# Editing a helical minibinder against a DeoR-type HTH protein

The binder covers a largely hydrophobic surface of an HTH deoR-type domain-containing protein from the Terrabacteria group. This surface combines a loop rich in proline and leucine with neighbouring helices, bordered by charged side chains. The binder, 81 residues long, lays two helices across it. Every structure and outcome here is computed, and none rests on a binding measurement.

Target sequence: MLFTLAGNAEDQLPHLLRGSDMLETSARLLELLSLLQLRRDWTSSALADRLGVSTRTVRADIGKLRSLGYPVDARPGVAGGYRLAAGAAMPPLLLDDDEAVAVAVGLGAAATWRLGVEETSLTALAKLEQVMPARLRRRVDAIRKATSVVPGAEPPLDLAALSTVAAAIRGHERLRFGYTKPGGSEEPRHTEPQRLVSWGPVWYLLAWDLDRDDWRIFRVDRMVPRGPTGARFRPRAIPEGDVVEYVVRRVTETSTS

Starting binder: SKIYKMMKEFFRSLIKRLERRLKMLRKMLKEVEDDDDGDDDEEKEEEIAMLKNAIEILSDAKAALQLMLEAVKEKEAAANQ

Folding the sequences together gives this model.
């Protein structure tokens, strides 16, 4: 239970739960998305009737879905309407993309956290993954592959931040973020992210810090991601070769200093 | 402890979202089942099947998350002894 000793759980909490609210899509917008997923083509009047709103409101809602990144095509004309672009659909689960990823990661955490419900959770996960679009399955997989798990790890607290970091790791892209040390102000970091490590209640990023020219271990709950830069890097060899062993040692040495 | 509180709140948030989504899906299913326009029963049957599948997937996910929440509560109670 060495890993529990390395977790500094008393430091954080009230704002760490914001990750579970990462996207707030109105119930009407989710219903509209589900209708578009059920059928390929809709007239504006059919959507308005199903939603109990005017066609003007449907048009506004379609604009909102497009601003959230959903590829909704419009068809002009008297029988005009809307559809999702081919290959973009998800079954009508009424989950936006971040929610679907969050549920999948949460279901997978049963084994990670040794909760004793692995069979039920992995069965539910398998059903969910079979209906997820490949792009969302890749996001879940990127989080899993970018993460080295210390037994007893908890689920991510900010899945949007974890998704951003995992994508940068997978793409070997340099990453900028704001970082706040305890009692300090937010300072910018420019890094080459290597691996996520989940340990006890805390998620860590192992990254090369370009400004300090050294390896650093960052707590994900202290990060405000500013996005990948687009500049790629070649991964560096980790000094000890075992990411988990290196992170555990560095974190425990810091608590003894 | 703060760790168990964080874990419980994470699972509760996911469960709450799934409950709202299931309520909406069941309402949509009832509306499709009650629509008696009659002209294309094959399309209606496909919509019903898709909605039932979505409900099953989310119900199973919610049940698993509820079991995880209960497991966290048990670990918390043991730790407080």
């Amino acid at each position: 239970m060495l890993f529990t000793l390395a977790g500094n759980a008393e430091d954080q909490l009230p704002h760490l739960l914001r990750g579970s609210d990462m996207l707030e899509t109105s119930a009407r917008l989710l219903e509209l998305l589900s209708l578009l997923q059920l059928r390929r083509d809709w007239t504006s009047s059919a959507l308005a009737d199903r939603l109990g709103v005017s066609t003007r409101t449907v048009r506004a809602d379609i604009g909102k879905l497009r601003s959230l990144g959903y590829p909704v095509d419009a068809r002009p004309g008297v029988a005009g309407g809307y559809r999702l672009a081919a290959g973009a659909a998800m079954p009508p689960l009424l989950l936006d993309d971040d929610e679907a990823v969050a549920v999948a990661v949460g279901l997978g955490a049963a084994a990670t956290w040794r909760l004793g419900v692995e069979e039920t959770s992995l069965t539910a996960l398998a059903k969910l993954e079979q209906v997820m679009p490949a792009r969302l399955r890749r996001r879940v997989d990127a989080i899993r592959k970018a993460t080295s798990v210390v037994p007893g790890a908890e689920p991510p607290l900010d899945l949007a931040a974890l998704s951003t970091v995992a994508a940068a790791i997978r793409g070997h892209e340099r990453l900028r973020f704001g970082y706040t040390k305890p009692g300090g102000s937010e300072e910018p970091r420019h890094t080459e992210p290597q691996r996520l490590v989940s340990w006890g209640p805390v998620w860590y990023l192992l990254a090369w810090d370009l400004d300090r020219d050294d390896w650093r271990i960052f707590r994900v709950d202290r990060m405000v991601p500013r996005g990948p830069t687009g500049a790629r890097f070649r991964p560096r060899a980790i000094p000890e070769g075992d990411v988990v062993e290196y992170v555990v040692r560095r974190v425990t040495e810091t608590s003894t200093s | 402890s703060k760790i168990y509180k964080m874990m419980k709140e994470f699972f509760r948030s996911l469960i709450k979202r799934l409950e709202r989504r299931l309520k909406m899906l069941r309402k949509m299913l009832k509306e499709v089942e009650d629509d008696d326009d009659g002209d294309d029963d094959e399309e209606k049957e496909e919509e019903i099947a898709m909605l039932k599948n979505a409900i099953e997937i989310l119900s199973d996910a919610k049940a698993a998350l509820q079991l995880m929440l209960e497991a966290v509560k048990e670990k918390e109670a043991a730790a407080n002894q």

Edits always refer to the binder, and each variant is built on and compared with the best design so far.

## M68E/K75L

M68E/K75L, both in helix 2, is predicted to improve binding. Binder M68 packs against target L107, A110, L115 and S121. Glutamate keeps touching A110 and L115, reaches V117, and hydrogen-bonds to S121 and the A110 backbone. Binder L75 only grazes target L115, where lysine packs. The new hydrogen bonds plausibly help, though neither edit is tested alone. Both are carried forward.

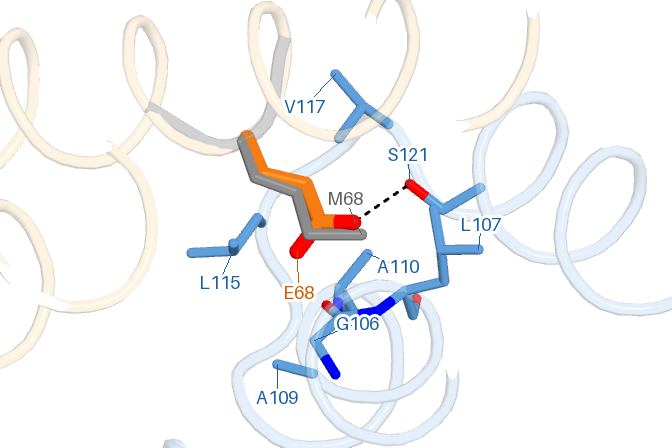
M68E near target A110, L115 and S121, with the old side chain in gray (overlaid on the new pose), the new one in orange and target residues in blue. Dashes in these pictures mark polar contacts in a single prediction; the discussion ignores those that don't recur across predictions.

## F10Y/N53Q

With F10Y/N53Q, predicted affinity falls sharply. Binder F10, in helix 1, rests against target L13, L17 and G106, while N53, in helix 2, hardly reaches target V131. Both edits enlarge the side chain, but the variant has no reliable pose to show whether either causes trouble.

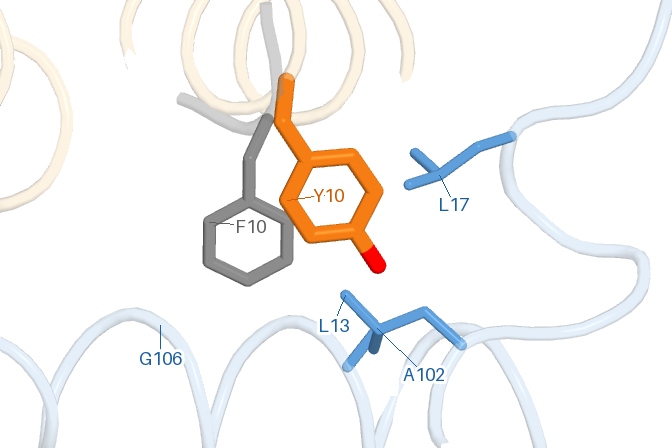
F10Y, overlaid on the earlier pose, with target L13, L17, A102 and G106.

## S13Y/R21Q/L25F

The helix 1 combination S13Y/R21Q/L25F is predicted to be very damaging. Binder Q21 keeps the arginine's hydrogen bond to the target L94 backbone but loses its salt bridge with E99. Binder F25 still lies against L94, and Y13 only brushes E99. The pose moves, and binder E43 loses its salt bridge with target R39. The larger aromatics may fit poorly, but no single cause stands out.

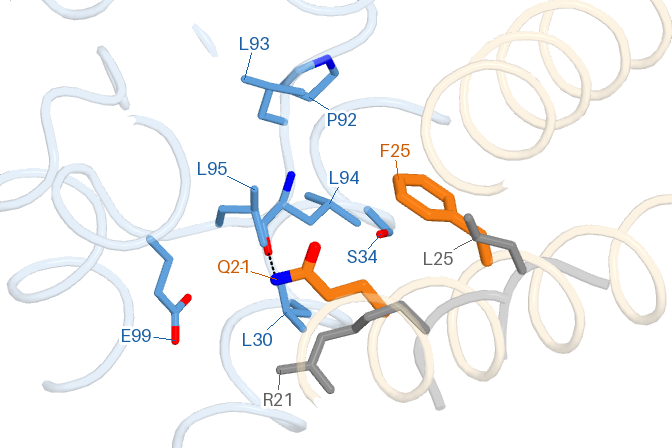
R21Q and L25F beside target L30, L94, L95 and E99.

## F10Y/L14Y/L58F

For F10Y/L14Y/L58F, the predicted effect is strongly negative, and no dependable pose emerges. In the best design so far, binder L14 sits against target A102 and V103, and binder L58 against target L93. Aromatic rings may crowd these aliphatic contacts, although the accompanying F10Y leaves the cause open.

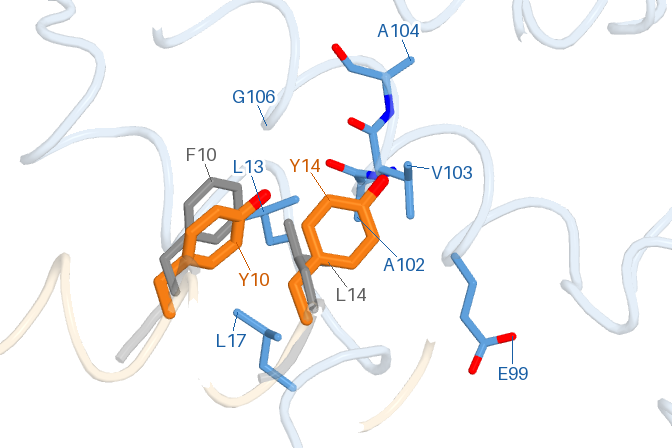
F10Y and L14Y, overlaid on the earlier pose, near target L13, L17, A102, V103 and G106.

## F10Y/R21S/E74K

Predicted affinity rises with F10Y/R21S/E74K. Binder Y10 stays against target G106 and hydrogen-bonds to the A102 backbone, a bond phenylalanine's side chain cannot make. Binder S21 gives up the E99 salt bridge yet still bonds to the target L94 backbone. As the pose shifts, binder R17 also bonds to that backbone and settles against L95 and E99, perhaps using room the serine frees. Position 74 makes no lasting contact either way.

All three edits are kept, without individual credit. Evidently F10Y can be accommodated, so its earlier setbacks probably depend on the accompanying edits.

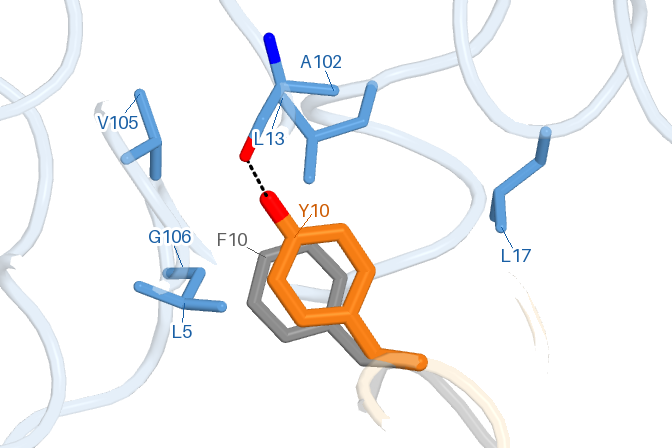
F10Y near target A102, V105 and G106, with the old binder overlaid on the new pose.

## L25I/E47P/A71L

L25I/E47P/A71L is predicted to impair binding. In a shifted pose, binder I25 adds target L93 to its L94 contact, and binder L71 adds V117 to L115. Proline at 47 removes a salt bridge with target R39 and, lacking a backbone NH, may distort helix 2 enough to outweigh the extra packing.

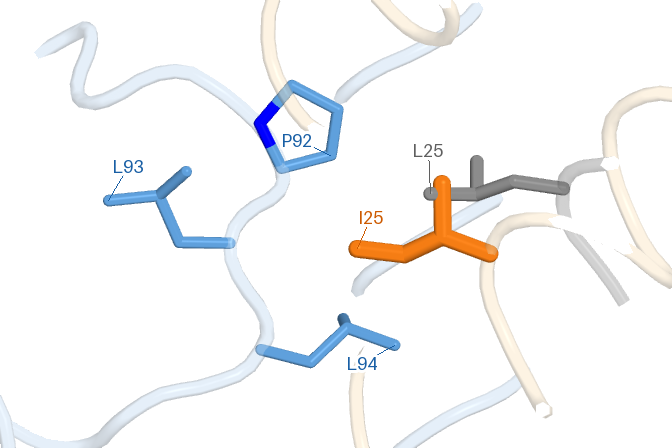
L25I beside target P92, L93 and L94.

## S21T/L58F/L65I

Predicted affinity drops steeply with S21T/L58F/L65I, which yields no trustworthy pose. The original binder residues meet the target L94 backbone (S21), L93 (L58), and G106 and L107 (L65). Threonine and isoleucine branch close to the backbone and may fit these sites awkwardly. L58F again accompanies a large predicted loss, which is suggestive but not conclusive.

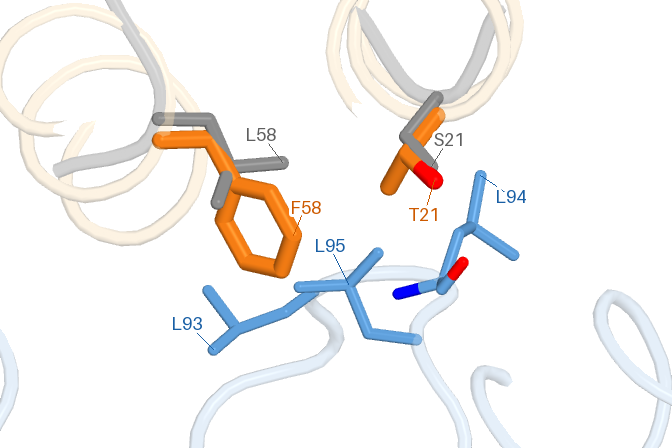
L58F and S21T, overlaid on the earlier pose, with target L93, L94 and L95.

## F11R/E47F

F11R/E47F is predicted to weaken binding greatly, and the model cannot place it with confidence. Binder F11 covers target G106, A109 and L115, so arginine would bring a charge into a nonpolar patch. That is a plausible cause, though E47F also removes the glutamate paired with target R39.

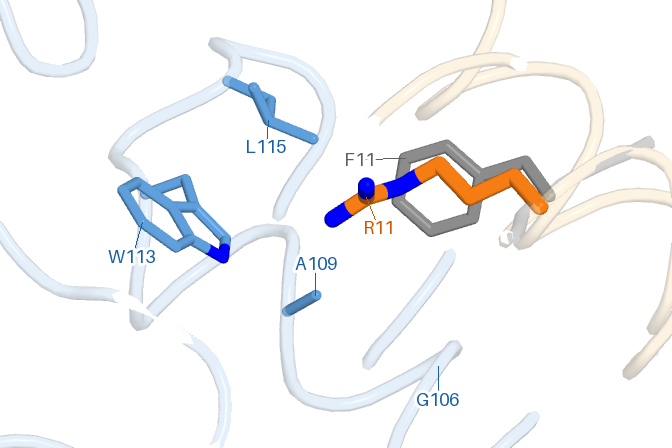
F11R, overlaid on the earlier pose, near target G106, A109, W113 and L115.

## A54Q/E68M/N80H

The predicted effect of A54Q/E68M/N80H is heavily negative, with the pose left uncertain. Restoring methionine at 68 forfeits the hydrogen bond to target S121, but the starting binder accommodates methionine, so this may not explain everything. Binder A54 skims target P91, P92 and L93, where glutamine might be awkward. Binder N80 scarcely meets target P182 and R222.

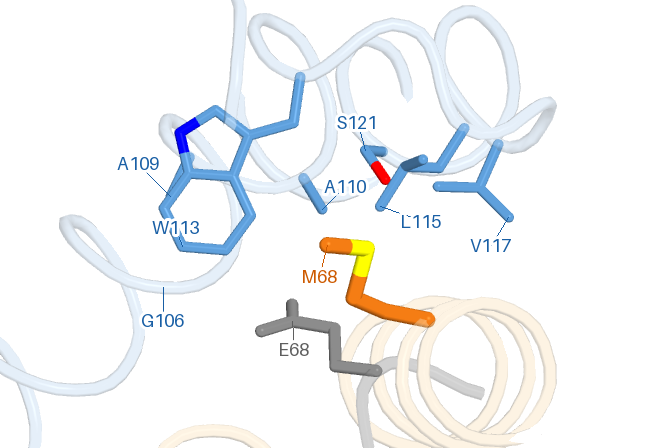
E68M among target A110, L115, V117 and S121.

## Y10L/E68L

Y10L/E68L is predicted to be severely damaging and has no convincing pose. Leucine can form neither binder Y10's hydrogen bond to the target A102 backbone nor binder E68's to target S121. These polar groups may help fix the binder's position on an otherwise greasy surface, though their contributions cannot be separated here.

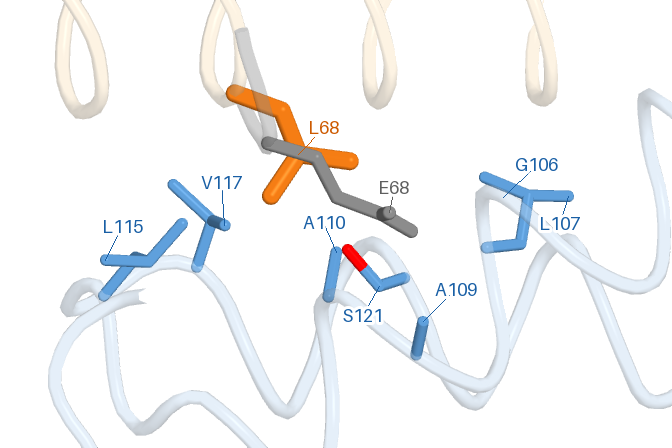
E68L near target L107, A110, L115 and S121.

## R17K/A79Q

R17K/A79Q is predicted to be tolerated, with little change, and is not adopted. Binder K17 still touches target E99 but loses the salt bridge, the L95 contact and the L94 backbone bond. Binder R20 takes over both polar interactions, which may explain the even outcome. Near the binder's C-terminus, Q79 loses the alanine's backbone hydrogen bond to target R222.

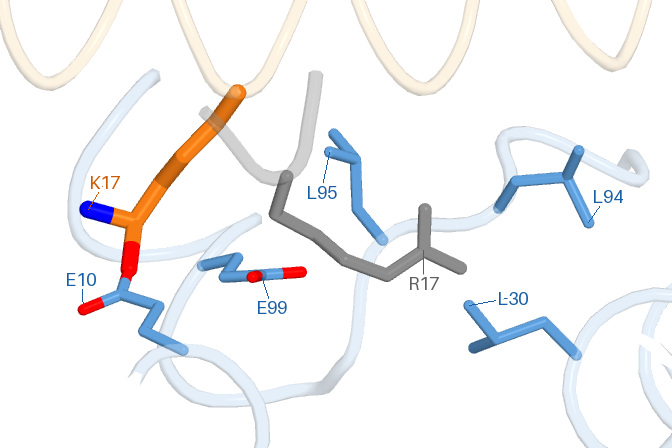
R17K beside target L94, L95 and E99.

## I3L/L14M/L18R

With I3L/L14M/L18R, predicted affinity falls a long way and no clear pose remains. Binder I3 leans on target E154, L14 on A102 and V103, and L18 on L95 and V103. The first two edits stay hydrophobic, making the charge that L18R puts among nonpolar side chains the likeliest problem.

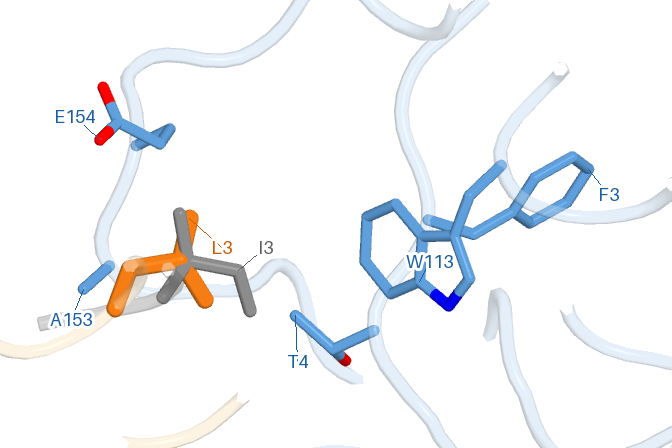
I3L, overlaid on the earlier pose, near target W113, A153 and E154.

## E43Q/E47Y/V72F

E43Q/E47Y/V72F leaves predicted affinity about level, so the best design so far stays. Both salt bridges to target R39 disappear, while binder Y47 packs against and hydrogen-bonds to target Q37. Binder F72 adds target W113 to its L115 contact, but as the pose moves, binder M7 leaves W113 and F11 leaves L115. Gains and losses appear to cancel, suggesting that the R39 pairing is replaceable.

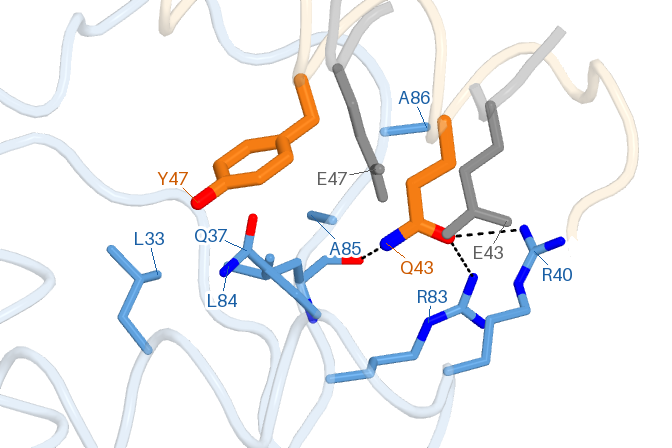
E47Y and E43Q near target L33, Q37 and R40.

## A54Y/L58I/L65I

A54Y/L58I/L65I is predicted to be damaging. Binder Y54 packs against target L93 and V131, and both isoleucines keep the leucines' partners. The pose shifts, however: binder R17 and L18 lose target L95, and R17 loses its L94 backbone bond. The reshaped helix 2 may gain local contact at the expense of helix 1's hold on the loop.

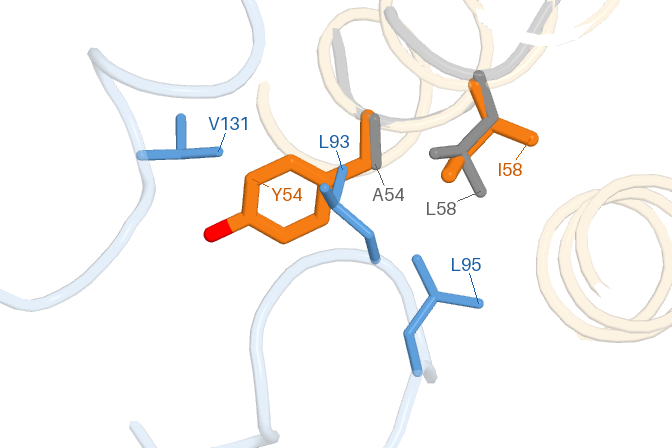
A54Y and L58I with target L93, L95 and V131, the old binder overlaid on the new pose.

## M50Q/L58K/L75K

M50Q/L58K/L75K is predicted to impair binding severely, leaving no credible pose. Binder M50 rests on target L38 and P92, L58 on L93, and L75 now on P201. All three become polar or charged. Since the starting binder already has K75, the changes at 50 and 58 are the stronger suspects.

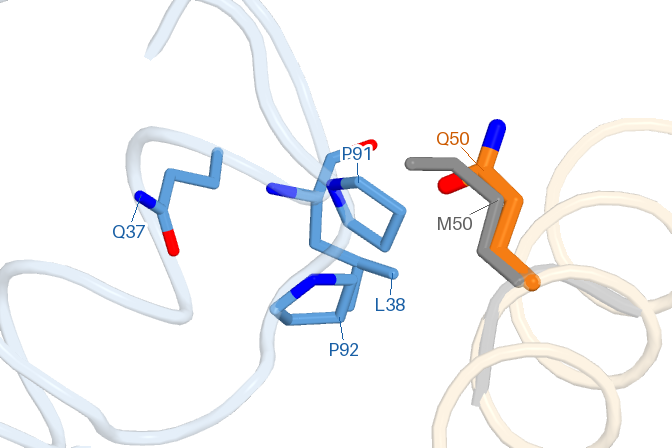
M50Q, overlaid on the earlier pose, near target Q37, L38, P91 and P92.

## The overall best design

The best design carries F10Y/R21S/M68E/E74K/K75L. It is predicted to bind far better than the starting binder, and its interface is modelled with confidence.

Final binder: SKIYKMMKEYFRSLIKRLERSLKMLRKMLKEVEDDDDGDDDEEKEEEIAMLKNAIEILSDAKAALQLELEAVKKLEAAANQ

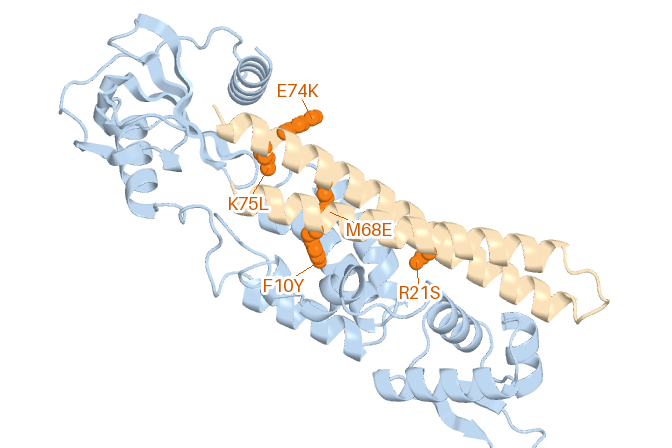
The final complex, with the target in pale blue, the binder in pale orange and side chains that differ from the start as orange spheres.

## What the predictions favor against this target

The predictions favor a hydrophobic face with well-placed polar groups, though all evidence comes from combined edits. Binder F11, L14, L18 and L65 cover the target helix from A102 to A109, while L25, M50 and L58 hold the P92–L94 loop. These sites appear to want nonpolar side chains of about their present shape. Leucine at 58 is preferred in every comparison, whether against phenylalanine, isoleucine or lysine.

The favored polar groups are binder Y10 for the target A102 backbone, E68 for target S121, and S21 with R17 for the L94 backbone. R17 also pairs with target E99, a role that binder R20 seems able to inherit. The salt bridges to target R39 look negotiable when other contacts compensate.

The predictions argue against charge at binder positions 11, 18 and 58, proline within helix 2, extra bulk at 14 or 54, and removing the hydrogen-bonding groups at 10 and 68 together.